# Choosing Side Chains for a Mixed Apolar and Charged Surface on FliW

The target is FliW, a flagellar assembly factor from Bacillaceae, a protein that helps bacteria build their flagella. The binder is a 67-residue minibinder.

Target sequence: MQIETKLFGQVEINEDDVFHFSSGLPGFEQEQQFILLPIDEAGIYQSMQSVQNANVALIVTNPYVFFKDYEFTIDASTLNSLEIETKQQVTVFTVLTLQDPFASTTANLQAPIIVNHTNNKGKQMILTDTLYTTKHPIMPNGKDVHADAHSQS

Starting design: REIKFSKQDMITIEELYEIFKKLNKDGGEFWEIAKKIIERLKSSGIERISFGEAPEILKIIKRIAKQ

Folding the sequences together gives this model.
Amino acid sequence: MQIETKLFGQVEINEDDVFHFSSGLPGFEQEQQFILLPIDEAGIYQSMQSVQNANVALIVTNPYVFFKDYEFTIDASTLNSLEIETKQQVTVFTVLTLQDPFASTTANLQAPIIVNHTNNKGKQMILTDTLYTTKHPIMPNGKDVHADAHSQS
Amino acid sequence: REIKFSKQDMITIEELYEIFKKLNKDGGEFWEIAKKIIERLKSSGIERISFGEAPEILKIIKRIAKQ
């Protein structure tokens, strides 16, 4: 099928590759169907694109690219709604807020996107009782980010 | 019930390499593309991926190979 995207124009997709977010995403509750479109050759960065609205897309990546020790609890509500039975069914994405320079880009570690890859059901889960925030720098060793943190001690 | 999820619940790039090797024992165009993709992931500092990312990468490989 053909869809419209702001980033890629018109794109041919397979209906079997569509992800279903029955509650949508926070801020986009009416968008229930998404497709992953690779931005780079290897798909390290992807556009999570609404199938029906060309103007709705989130930039996502594997959080373990930048946050090796990231861990969280998947609650019972999420396990039930996504029909998750084993950890091997789980795919995790984090939403990026792109910045200029790119080294200042942040990841929302407080609200991971959880997908059951065996049925393509997904949900953005809001973590509670966590020190993770919505704006974790992906490159904390960048000079500009480090300079700002130094001024607050 | 709840479950805890961490990097230990993911596959390594080495395990991904073995998965793709088993899918293409004959070493054709698929395997050459798969090796290039895996080297790109390694050079970008990626050590682990979710189990569900393997089929997404497979789709990328097949698109390049026109399958």

This site poses two chemical problems at once. Target strand residues Phe72, Ile74, Val90 and Val92 offer a greasy surface, which calls for apolar side chains. Around it lie charged residues, Asp17, Glu41, Asp69, Glu71 and Lys87, which call for partners of opposite charge. The starting design answers the first with binder Ile3 and Phe5, whose backbones also hydrogen-bond to the backbones of target Ile74 and Phe72. It answers the second with salt bridges from Lys4, Lys7, Asp9, Arg40 and Lys59. The structures and the gains and losses described here are all computed estimates, not measurements.

Each design below changes the baseline, the best design so far.

## K7M and I49Q

Binder Lys7, in a loop, packs against target Tyr64 and forms a salt bridge with Asp69. Ile49, in another loop, only grazes Asn62. This design makes both residues uncharged, as Met7 and Gln49. It is predicted to bind much more weakly, so the baseline stands. Neither new side chain is placed reliably by the model. Methionine cannot replace lysine's salt bridge, which may be part of the cost, but the edits were made together and their shares are unknown.

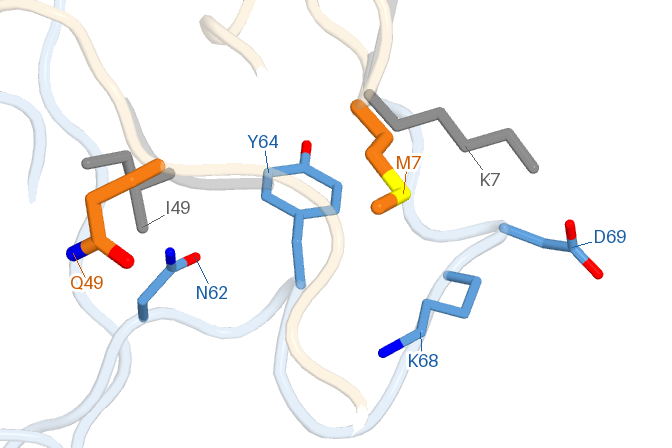
Close-up of K7M and I49Q near target Asn62, Tyr64, Lys68 and Asp69, with old side chains in gray, new ones in orange and target residues in blue. In every panel, a dashed line is a polar contact in that particular model; a bond that most other predictions lack is treated as absent in the text.

## I46M and E53D

Binder Ile46 sits in a loop against target Ile44 and Val65. Glu53, in helix 3, packs on Asn62 and hydrogen-bonds to it. The edits are I46M and E53D. The pair comes out behind in the prediction, and the baseline is kept. Met46 trades Ile44 for Asn62, while Asp53 keeps its hydrogen bond but loses its packing, plausibly because its side chain is shorter. Lys7 also loses Tyr64, so the loss cannot be pinned on either edit.

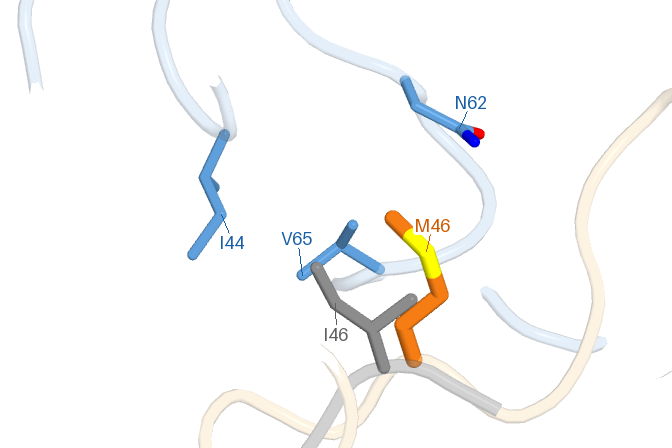
Close-up of I46M with target Ile44, Asn62 and Val65.

## K7V and D9W

Here two charged loop residues become apolar. Lys7 has the contacts described above, and binder Asp9 packs on target Lys87 and pairs with its charge. The result is a large predicted loss, and the baseline does not change. The model gives no dependable position for Val7 or Trp9. Two salt bridges have lost their binder partners, a likely contributor, though the design does not show which edit matters more.

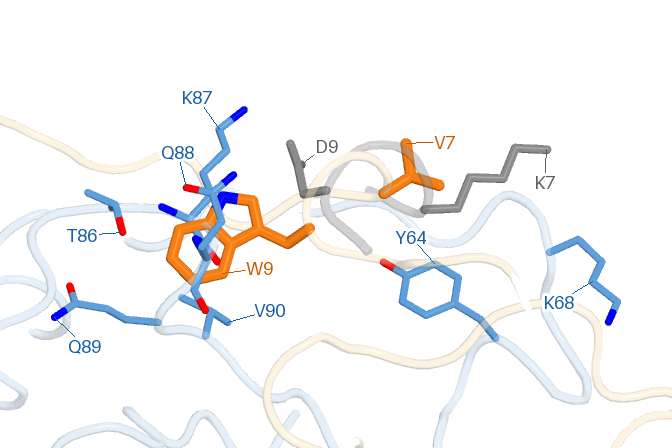
Close-up of K7V and D9W, laid onto the earlier design's pose, near target Tyr64, Lys87 and neighboring residues.

## K7F

This design tests position 7 alone, replacing Lys7 with an aromatic residue beside target Tyr64. By itself, K7F is predicted to weaken binding, and the baseline remains in place. Phe7 does pack on Tyr64 and Lys68, and binder Phe5 now reaches Tyr64 too. Against that, the salt bridge to Asp69 is gone, as are hydrogen bonds from binder Arg48 and Ser50. The added aromatic contact probably does not repay those polar losses.

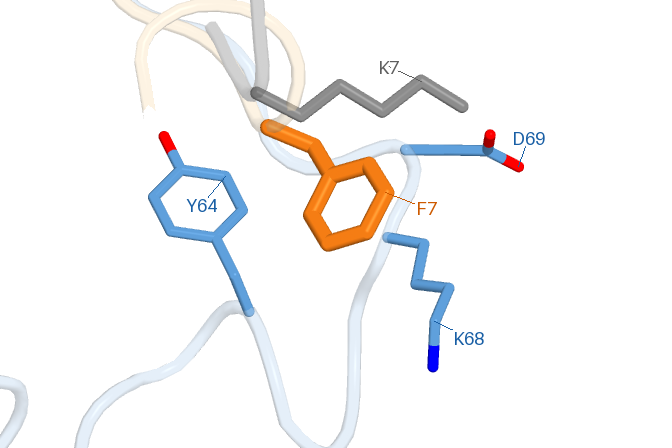
Close-up of K7F with target Tyr64, Lys68 and Asp69.

## F5I

Binder Phe5 lies on strand 1, packed on target Phe72, Ile74, Val90 and Val92. F5I keeps the residue apolar but removes the ring. The computed loss is large, and the baseline is retained. The backbone pairing with Phe72 survives, but Ile5 no longer touches Val92, and neighboring Ile3 loses its packing on Ile74. A smaller side chain probably covers less of this greasy surface.

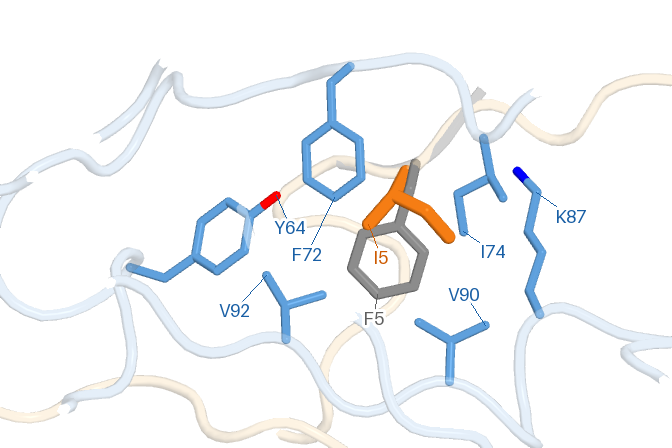
Close-up of F5I with target Tyr64, Phe72, Ile74, Lys87, Val90 and Val92.

## S6Y and S44M

Two small serines grow in this design. Binder Ser6, in a loop, lies lightly against target Tyr64, Tyr70 and Glu71; Ser44, in helix 2, brushes Ile44. With Tyr6 and Met44 in their places, the design is predicted to bind far more weakly, and the baseline carries on. Neither new side chain has a well-defined modelled position. Crowding by the added bulk is a reasonable suspicion, but the culprit could be either edit or both.

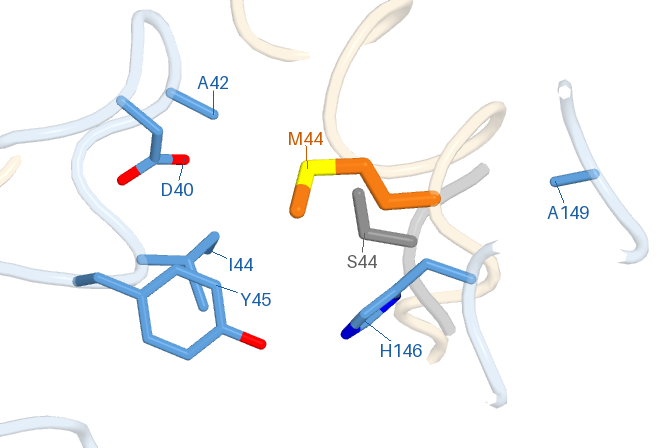
Close-up of S44M near target Ile44, Tyr45 and His146.

## R1Y

Binder Arg1, at the start of the chain, makes only light contact with target Asp75, Ala76 and Leu79. The edit is R1Y. It comes out behind in the prediction, leaving the baseline unchanged. Tyr1 actually packs on Ala76, a contact Arg1 lacked, so the listed contacts do not explain the loss.

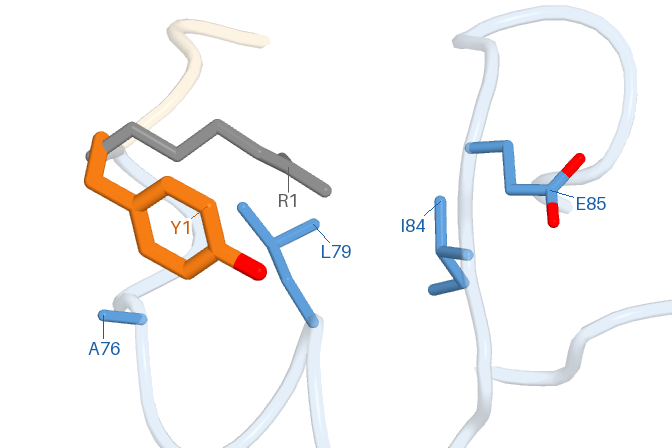
Close-up of R1Y with target Ala76, Leu79, Ile84 and Glu85.

## K7Q and R48N

Lys7 now becomes a neutral polar residue, while binder Arg48, a loop residue whose backbone hydrogen-bonds to target Asn62, becomes asparagine. A large predicted loss follows, and the baseline stays. Gln7 still packs on Tyr64 but, being uncharged, cannot keep the salt bridge to Asp69. Asn48 only skims Asn62, without the backbone hydrogen bond. Both changes may contribute.

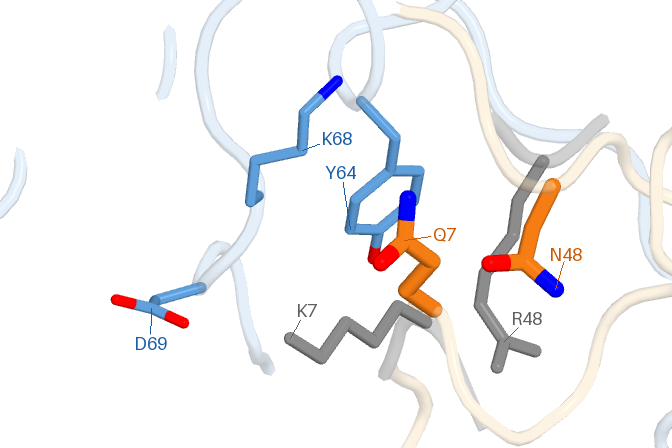
Close-up of K7Q and R48N with target Tyr64, Lys68 and Asp69.

## S6G and K7F

This design revisits K7F, now with its neighbor Ser6 trimmed to glycine. The prediction is essentially level with the baseline, which is not replaced. Phe7 again packs on Tyr64 and Lys68, and Gly6 keeps Ser6's light contacts. Since K7F alone is predicted to do worse, S6G seems to offset its cost. The contacts hint at one route: binder Ser50 gains a hydrogen bond to target Thr91, though it loses one to Val92.

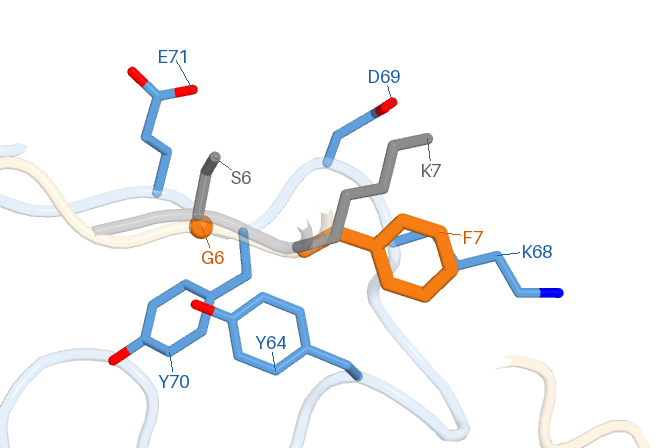
Close-up of K7F and S6G with target Tyr64, Lys68, Asp69, Tyr70 and Glu71.

## E2K and I57P

Binder Glu2, in a loop, packs on target Thr73. Ile57, in helix 3, has no lasting contact with the target. The edits are E2K and I57P. Together they are predicted to weaken binding severely, and the baseline holds. Neither new residue is confidently placed. Proline tends to disrupt helices, so I57P could do harm without touching the target, but the effect of E2K cannot be separated from it.

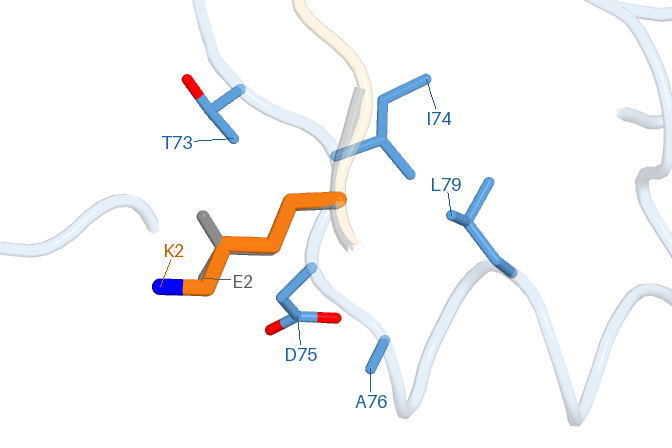
Close-up of E2K with target Thr73, Ile74, Asp75, Ala76 and Leu79.

## K7F and F51L

K7F returns with a different partner. Binder Phe51, in helix 3, packs on target Gln88, and the second edit makes it leucine. This pair is predicted to strengthen binding and becomes the new baseline. Phe7 makes its familiar contacts with Tyr64 and Lys68, while Leu51 packs on His117 instead of Gln88. Because K7F alone is predicted to lose, F51L appears to supply the gain, at least beside Phe7. The smaller side chain may suit its new neighbor better.

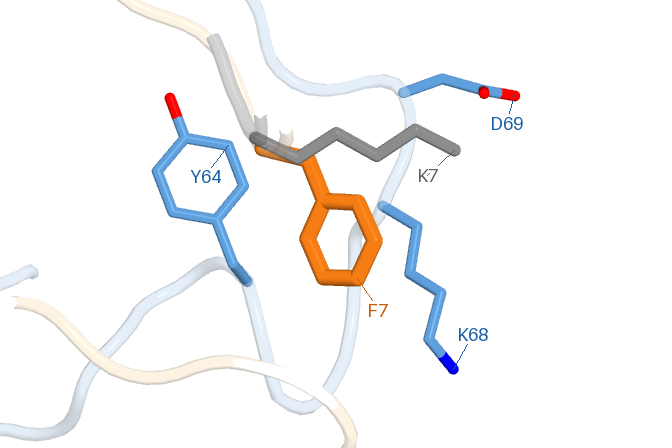
Close-up of K7F with target Tyr64, Lys68 and Asp69.

## I3L

Binder Ile3, on strand 1, packs on target Ile74, Leu79 and Lys87 and pairs with Ile74 through its backbone. I3L swaps it for an isomer of the same size. No real change in binding is predicted, so the baseline is not updated. Leu3 preserves every one of those contacts, as might be expected from two equally greasy side chains.

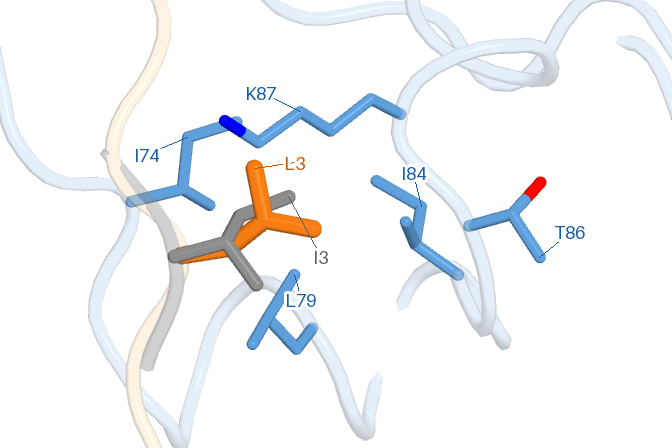
Close-up of I3L with target Ile74, Leu79, Ile84, Thr86 and Lys87.

## I60L

The same kind of swap is made at binder Ile60, in helix 3, which packs on target Pro38. I60L is predicted to bind more weakly, and the baseline is kept. Leu60 leaves Pro38 and makes only slight contact with Glu41. Here the shape of the side chain seems to matter, not just its greasiness.

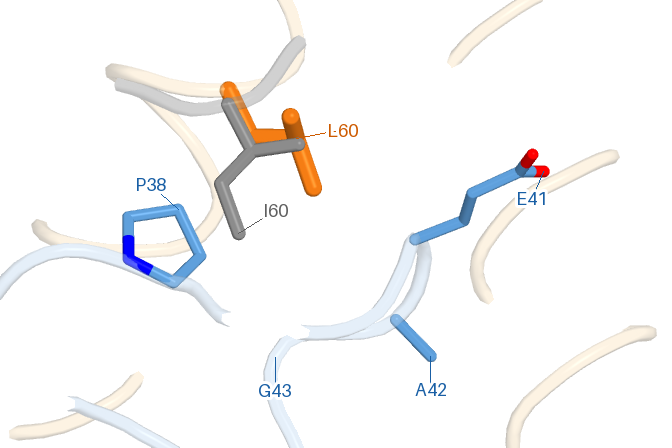
Close-up of I60L with target Pro38, Glu41, Ala42 and Gly43.

## S44N and I64L

Ser44, which only brushes target Ile44, becomes asparagine, and Ile64, a helix 3 residue without steady target contact, becomes leucine. The design comes out ahead in the prediction and is the new baseline. Asn44 now packs on Ile44, perhaps because it is larger than serine. Leu64 still has no steady contact, but its share of the gain remains untested.

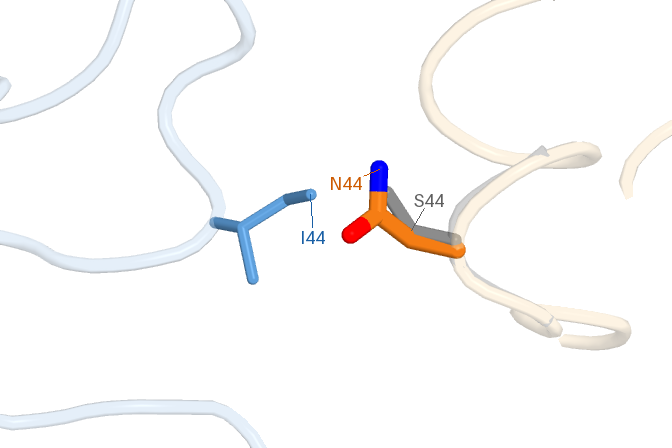
Close-up of S44N with target Ile44.

## F5I on the new baseline

F5I is tried again in changed surroundings: Phe5 now packs on target Tyr64 as well as Phe72, Val90 and Val92. This time the prediction shows no clear difference, and the baseline keeps Phe5. Ile5 gives up Tyr64 and Val92 but packs on Ile74 and Lys87, and Ile3 gains Thr86. These new contacts may compensate for the lost ring.

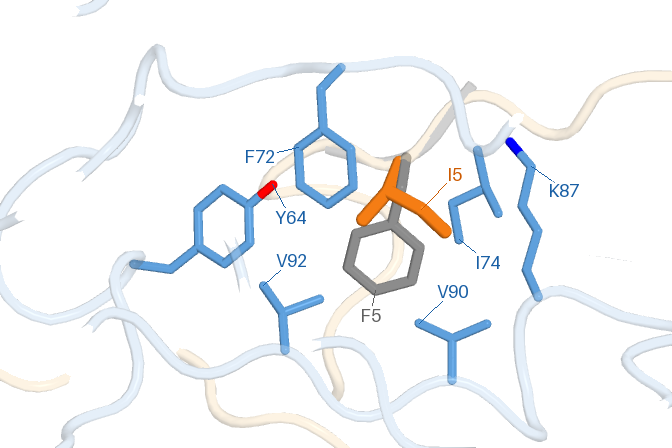
Close-up of F5I with target Tyr64, Phe72, Ile74, Lys87, Val90 and Val92.

## P55K

Binder Pro55, in helix 3, has no steady contact with the target. P55K puts a long, charged side chain there. The edit brings a predicted gain and is carried forward. Lys55 packs on target His117 and hydrogen-bonds to both its side chain and its backbone, so a previously idle position probably now contributes directly.

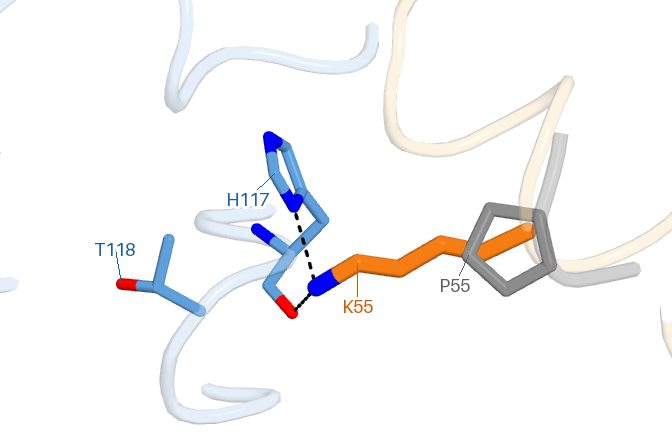
Close-up of P55K with target His117 and Thr118.

## The final design

The best design carries K7F, S44N, F51L, P55K and I64L, and is predicted to bind far more tightly than the starting design.

Final design: REIKFSFQDMITIEELYEIFKKLNKDGGEFWEIAKKIIERLKSNGIERISLGEAKEILKIIKRLAKQ

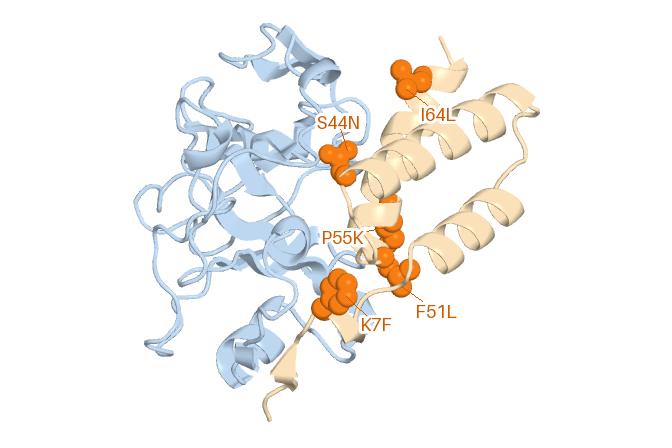
The whole final complex, with the target in pale blue, the binder in pale orange and the side chains that differ from the start as orange spheres.

## What this target wants from a binder

The predictions favor an apolar strand at binder positions 3 and 5. Isoleucine and leucine serve equally at 3; phenylalanine is the safer choice at 5, since isoleucine's cost depends on its surroundings. Isoleucine is favored at 60, against Pro38.

Position 7 depends on context. Lysine suits Asp69, while phenylalanine suits Tyr64 but is favored only alongside Leu51. Near His117, leucine at 51 and lysine at 55 are favored. Asparagine at 44 looks promising against Ile44, though it was tested only with I64L.

The salt bridges from Lys4, Asp9, Arg40 and Lys59 persist in the final model and look worth keeping, although only Asp9 was ever changed, and never alone. The predictions also advise caution about bulky side chains at 6 and 44 and proline at 57, with the same doubt, because those edits came in pairs. Finally, a new contact is no guarantee: Tyr1 gains one and is still predicted to lose.